Tuning a minibinder against a Collinsella peptidase C39-like protein

The target is a peptidase C39-like domain-containing protein from Collinsella, and the sequence used here may be just one domain of it. The site is a patch of helices and neighboring loops with a mix of hydrophobic, polar and charged side chains. The binder is a 93-residue miniprotein that meets it with two helices and two strands.

The target sequence: MPHIYQIDPAWSELPYAGGTIRQNACGPTCLTMVYIYKTGHTDMTPVDMCALSEAGNYAPTGATEWSFMTSGAWQLGLNGTQLYNDRDSMAQALRSGAPVIAAVRPGTFTNVGHYIVLYGIDDADQIGVYDPNSQSRSARRWGVVELLNEIEAMWAYY

The starting binder: MEKITAEENAERFRRLLRVRNLLRRIKAKAGKEERELIDEFEKFLFKLYIKSVDIEKDENGRPAYYLTELAPLFQFLISDEFIEFLERKARSQ

Co-folded model of the target and the binder:
Amino acid sequence: MPHIYQIDPAWSELPYAGGTIRQNACGPTCLTMVYIYKTGHTDMTPVDMCALSEAGNYAPTGATEWSFMTSGAWQLGLNGTQLYNDRDSMAQALRSGAPVIAAVRPGTFTNVGHYIVLYGIDDADQIGVYDPNSQSRSARRWGVVELLNEIEAMWAYY
Amino acid sequence: MEKITAEENAERFRRLLRVRNLLRRIKAKAGKEERELIDEFEKFLFKLYIKSVDIEKDENGRPAYYLTELAPLFQFLISDEFIEFLERKARSQ
């Protein structure tokens, strides 16, 4: 799984959704990671994903709409499927090898709302996270209950 | 309505990215007014891509892809002929 940051200076100050990629592009950056992982095509960046999002009007208020994770992903040939927001659904998707994008409410990851990538789950139910805005939150593993307490919605990419 | 596969549609998107990359190279050499027109053309291309295909989930929850009446226009703008034209422009200066 590639780890891509919305704060990477290669694109962080480019415009997206009435602000910059640094400010607003956690959703498109997450989908970029999933796209490269699932397809093996490495010529995609958050800039390209943001262009698709804006063209489909997935970020009219600055935040990327949840529908980008399904309808937007389908444009790319990715079968984005919303999961029930529970332990068994999350664990089953991750154990099958599917990456998961999660929308999280204010809490440990964000003060306002955010997107993160979940990848892999071990025998102790610890989950890898790629946070497009934080190396430190990406460097640790996270428990299933810990994550579910903050997840508003999540999508698997089979 | 012509049905295409998910991979066929994904290839259409990858060709769009190739066109956008060529437009960026042309834009890097262009004046302010030309850059603005190229920016608007890029936005138009992405909107046209989205409108060139209808996507509906089937009974199994898998996306199905159907080309729209705008697909022929989009297919020309990602064609070998148009890409070759852009490649020549990107190489000149």

Every structure and binding change described here is a computational prediction, and none has been observed in an experiment. Each mutant is compared with the parent sequence, meaning the best design up to that point.

In the starting model, the binder's first helix runs past the target's His41, Met44, Asp48 and Leu76. Its second helix lies against target Ala51, Leu52 and Ala55, while its strands gather around target Trp74 and Gln75.

What happens when V53E and P63H go into the binder's strands? The mutant is expected to be a weaker binder, so neither swap is kept. Position 53 only grazes target Gln75, as valine or as glutamate. His63 keeps proline's contact with target Trp74 and adds a hydrogen bond to it, but binder Tyr49 stops packing against Gln75. A new hydrogen bond evidently does not guarantee a gain, though the blame cannot be assigned to either swap.

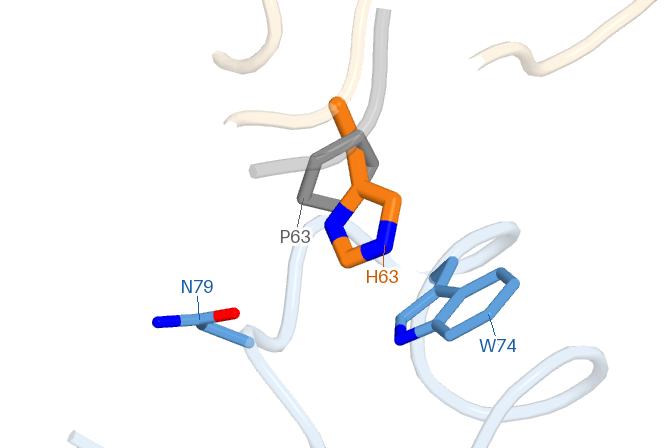
P63H near target Trp74 and Asn79, with the old side chain in gray, the new one in orange and target residues in blue. Dashes in these pictures mark polar contacts in a single prediction; some don't hold up in repeat predictions, and the text doesn't count them.

How does Y65W, on the second strand, fare? Predicted binding weakens, and the tyrosine stays. Tyr65 both packs against target Trp74 and hydrogen-bonds to its backbone. Tryptophan keeps the bond but loses the packing, although binder Ile50 picks up target Gln75. The larger ring probably cannot settle against Trp74 the way tyrosine does.

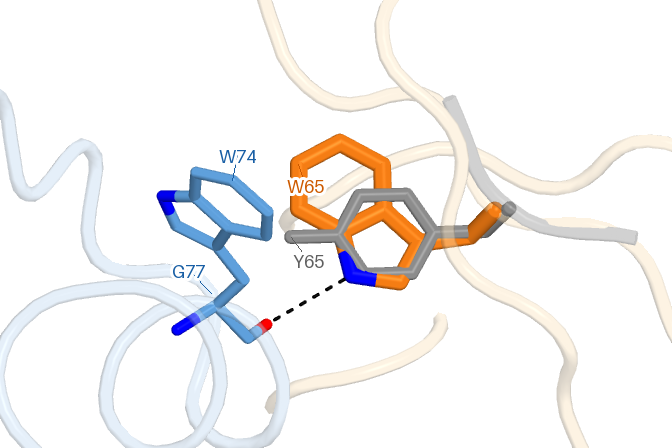
Y65W beside target Trp74 and Gly77.

What about A6E with A10G in the first helix? Expected binding is about the same, and the parent sequence stands. Ala6 hardly reaches target Gly77, whereas the longer glutamate rests against it. Ala10 brushes target Leu76, and glycine gives up even that. The changes may offset each other, or both may be too small to matter.

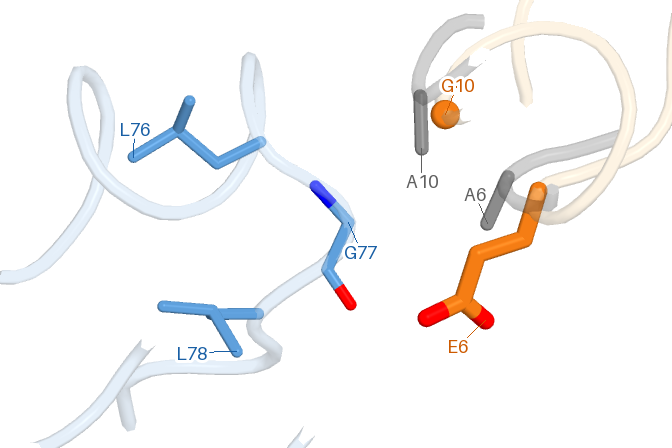
A6E and A10G with target Leu76, Gly77 and Leu78.

Does pairing R14Q in the first helix with I50V in the second make a difference? The model predicts little change, and the pair is not adopted. Arg14 lies against target His41 and hydrogen-bonds to it. Glutamine still lies there but bonds to target Tyr35 instead, plausibly a fair exchange. Valine, a carbon shorter than Ile50, holds on to target Ala55 and lets go of Leu52.

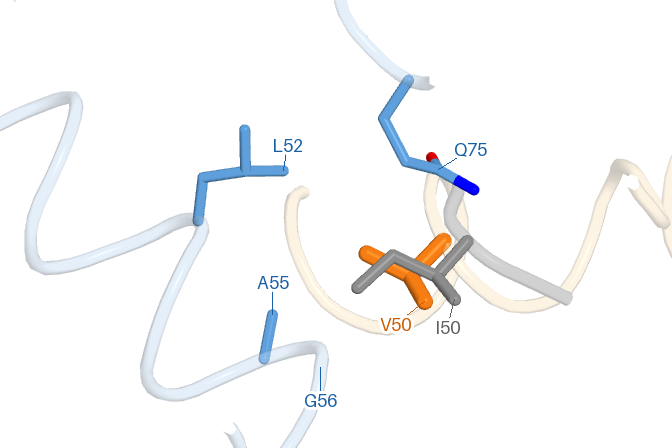
I50V facing target Leu52, Ala55, Gly56 and Gln75.

What do R20L and F46N, one in each helix, do? This mutant should bind about as well as the parent sequence, which is retained. Leu20 cannot form arginine's salt bridge with target Asp48 and finds no lasting contact. Asn46 touches target Ala51 but loses phenylalanine's contact with Leu52, while binder Phe13 gains target Tyr35. The salt bridge may be dispensable because binder Arg24 also pairs with Asp48.

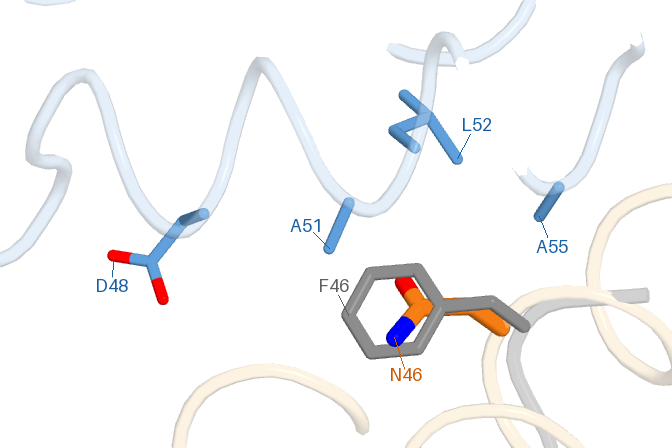
F46N with target Asp48, Ala51, Leu52 and Ala55.

And Y49H, in the second helix? Computed binding hardly moves, so Tyr49 remains. Histidine preserves the hydrogen bond to the backbone of target Gln75, but the smaller ring no longer packs against Leu52 or Gln75. Binder Ile50 gains contact with Gln75, which may make up some of the difference.

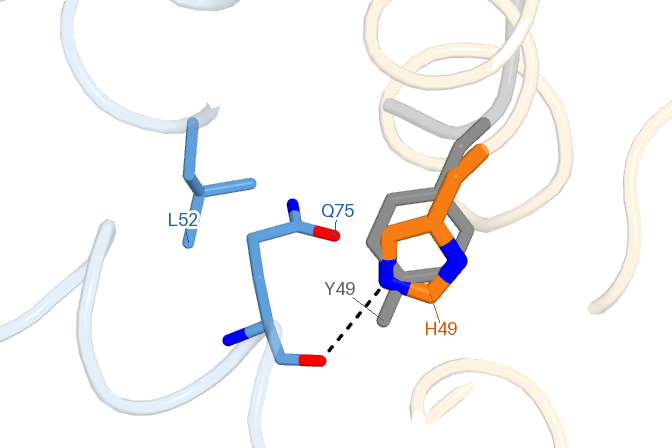
Y49H next to target Leu52 and Gln75.

What comes of R14S in the first helix together with G61T in the second strand? The mutant is expected to be a much weaker binder and is discarded. The model cannot place it on the target with confidence, so there are no new contacts to read. Serine may be too short to replace Arg14 against target His41. Gly61 has no stable contact with the target, but glycine allows backbone angles that threonine resists, so the binder's own fold could also suffer.

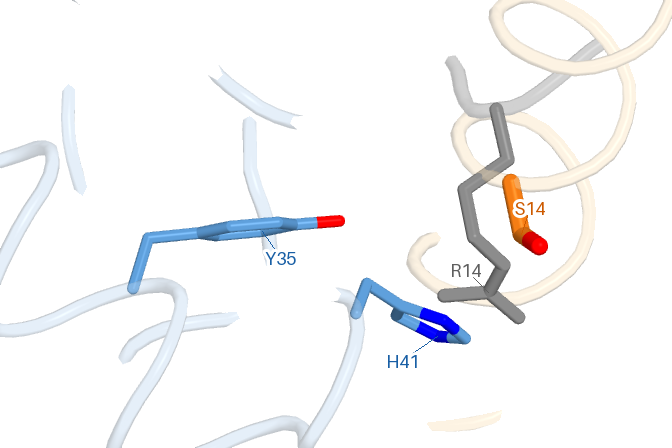
R14S with target Tyr35 and His41.

What is the effect of K57P in the first strand? Predicted affinity is essentially unchanged, and the lysine is kept. Proline packs against target Trp74, as Lys57 does. This suggests that the contact relies on the side chain's hydrocarbon portion and does not need a positive charge.

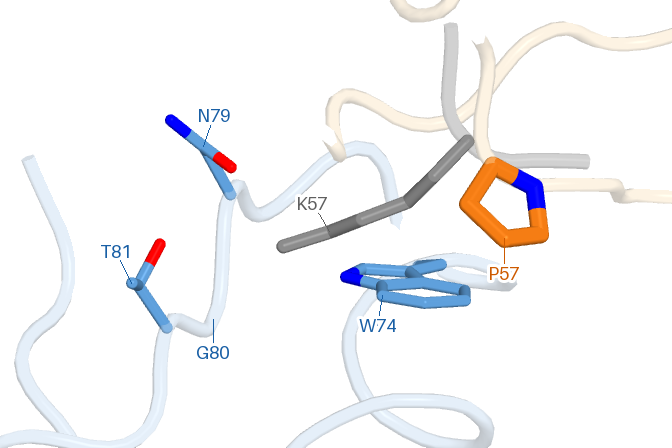
K57P near target Trp74, Asn79, Gly80 and Thr81.

How do R14T and Y65I do together? A weaker binder is expected, and both swaps are dropped. Thr14 hydrogen-bonds to target Tyr35 but leaves His41 altogether. Ile65 cannot make tyrosine's hydrogen bond and scarcely reaches target Trp74. Elsewhere, binder Lys47 loses target Ala55 and binder Ile50 gains Gln75. Either swap could be responsible, though losing the packing on Trp74 echoes Y65W.

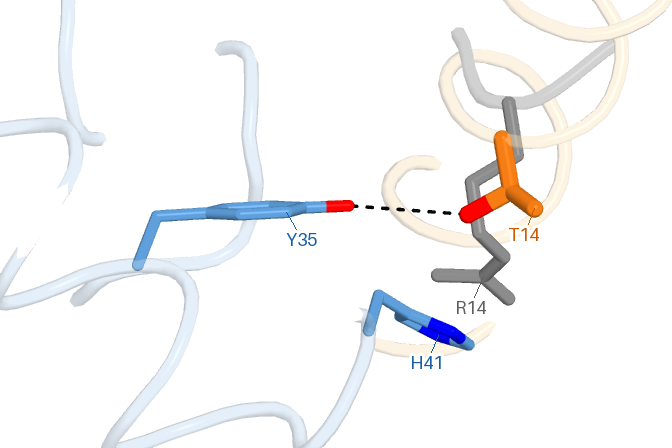
R14T beside target Tyr35 and His41.

What does N9Q do in the first helix? This mutant is expected to be a stronger binder, and it becomes the parent sequence. Asn9 hydrogen-bonds to the backbone of target Gln75. Glutamine keeps that bond, adds one to the Gln75 side chain and packs against the residue too. One extra methylene seems to give the same amide group a more useful reach.

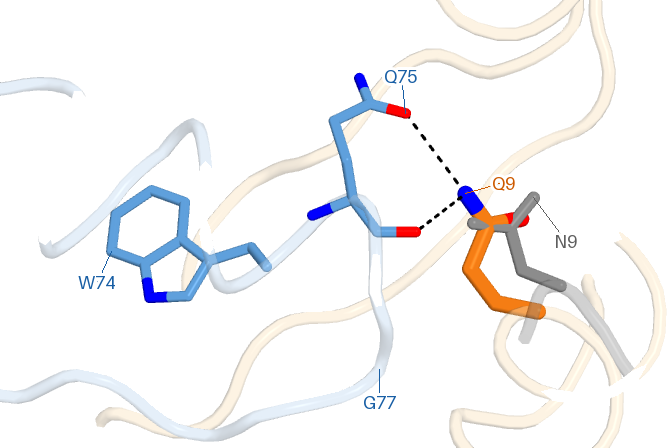
N9Q with target Trp74, Gln75 and Gly77.

With Gln9 in place, what follows from A10I and F46L? Predicted binding strengthens, and both swaps join the parent sequence. Where Ala10 only skims target Leu76, isoleucine packs against target Thr39 and Gly77. Leu46 covers target Ala51 and Leu52, as phenylalanine does. Binder Phe13 now reaches Leu52, and binder Gln9 trades its side-chain bond to Gln75 for contact with Gly77. Filling space at position 10 is a tempting explanation, but neither swap is tested alone.

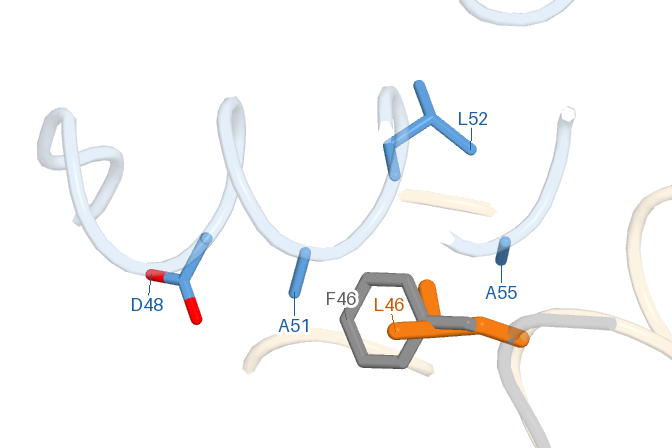
F46L facing target Asp48, Ala51, Leu52 and Ala55.

How does this parent sequence respond to K57Y? Binding is expected to weaken, so Lys57 stays. Tyrosine still packs against target Trp74, but contacts shift over on the first helix. Binder Gln9 loses its bond to the Gln75 backbone and its contact with Gly77, and binder Ile10 leaves Thr39. The binder's Arg14 gains polar contacts with target Tyr35 and Asp43, and its Arg20 with the Asp43 backbone. Since proline was tolerated at 57, the bulky ring may be nudging the binder into a less favorable pose.

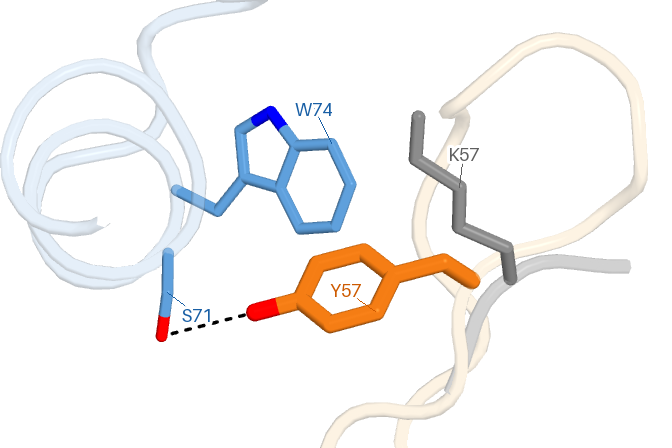
K57Y near target Ser71 and Trp74, with the old binder laid onto the new pose.

What about I55V, also in the first strand? The mutant is expected to be neither a stronger nor a weaker binder, and it is not carried forward. Ile55 touches target Trp74 and Gln75, while valine touches only Trp74. The reach to Gln75 appears to add little here.

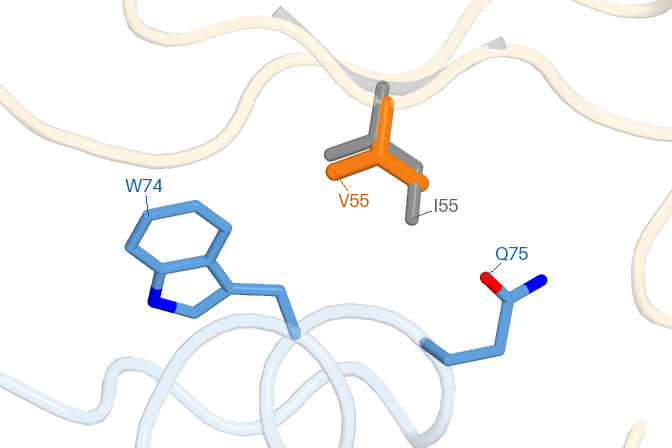
I55V beside target Trp74 and Gln75.

Where do Q9Y and R20K, both in the first helix, lead? They give a weaker binder in the prediction and are set aside. Tyr9 lies against target Gln75 but loses the bond to its backbone and the contact with Gly77. Lys20 preserves the salt bridge to target Asp48. The binder's Arg14 and Leu17 gain target Asp43 and its Ala6 gains Gly77, while its Phe13 loses Tyr35 and its Leu17 loses Met44. With the salt bridge intact, Q9Y is the likelier cause, though that is not isolated.

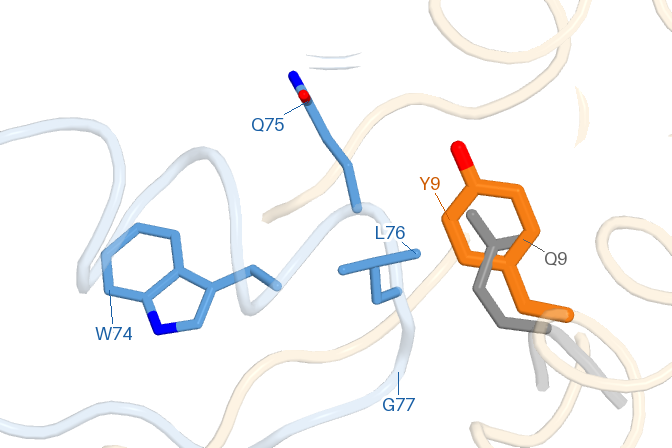
Q9Y with target Trp74, Gln75, Leu76 and Gly77.

What happens with F13I and I50V? Expected affinity falls, and the parent sequence is unchanged. Phe13, in the first helix, spans target Tyr35, Met44, Leu52 and Leu76, but isoleucine reaches only Tyr35 and Leu76. Val50 keeps target Ala55 while losing Leu52 and Gln75, and binder Leu17 gains target Asp43. Because I50V was tolerated alongside R14Q, suspicion falls on F13I, or on both swaps pulling away from Leu52 at once.

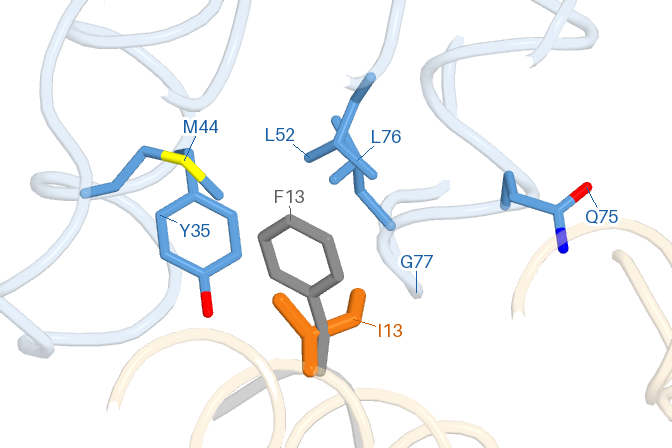
F13I among target Tyr35, Met44, Leu52, Gln75, Leu76 and Gly77.

And what of L46V with Y65Q? The result is expected to be a weaker binder, so neither is taken up. Val46 retains target Ala51 and Leu52 and adds Ala55. Gln65 keeps the hydrogen bond to the Trp74 backbone but no longer packs against that residue. Binder Phe13 loses target Leu52 and binder Pro63 loses Asn79, while binder Ala6 gains Gly77. As with Y65W, the bond alone seems insufficient at 65, although L46V may contribute.

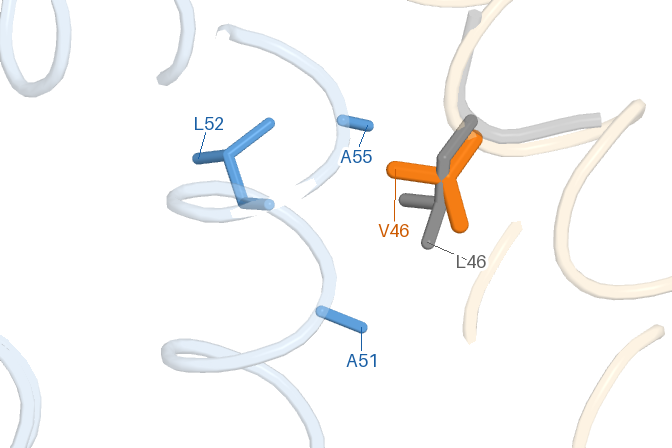
L46V facing target Ala51, Leu52 and Ala55.

The best design overall carries N9Q, A10I and F46L. It is expected to be a much stronger binder than the starting design, and its interface is modelled with confidence.

The final binder: MEKITAEEQIERFRRLLRVRNLLRRIKAKAGKEERELIDEFEKFLLKLYIKSVDIEKDENGRPAYYLTELAPLFQFLISDEFIEFLERKARSQ

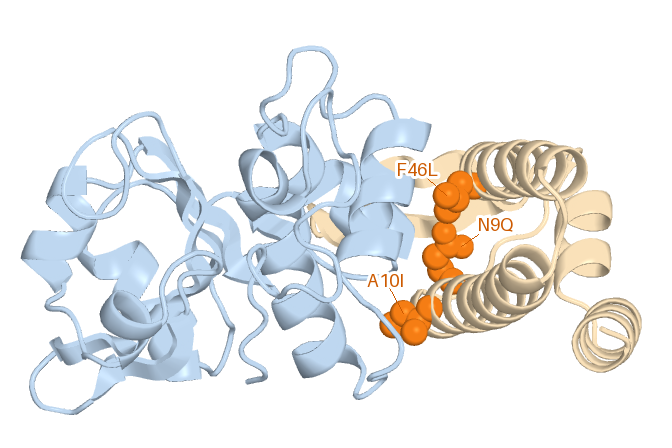
The final complex, with the target in pale blue, the binder in pale orange and the side chains that differ from the start as orange spheres.

So what does this target want? The predictions favor a binder that packs closely around target Trp74 and hydrogen-bonds to the backbone there and at Gln75. At binder position 65 they favor tyrosine, which supplies both packing and a bond to Trp74, and at position 9 glutamine, which reaches the Gln75 backbone. Binder positions 55 and 57 accept modest hydrocarbon contacts with Trp74, and 49 accepts tyrosine or histidine.

Across the hydrophobic patch, the favored binder has a broad aromatic ring at 13, along with isoleucine at 10 and leucine at 46, which earn their place as a pair. Its Leu17 and Ile50 add packing on target Met44 and Leu52, respectively. Arginine or glutamine at binder position 14 stays against target His41. The binder's Arg20 and Arg24 pair with target Asp48, though Arg20 appears replaceable.

The clearest things to avoid in the binder are tryptophan at 65 and tyrosine at 57. Evidence from paired swaps also argues against other replacements for Tyr65, tyrosine at 9, a smaller side chain at 13 and short polar residues at 14. The predictions disfavor V53E with P63H as well, and above all R14S with G61T.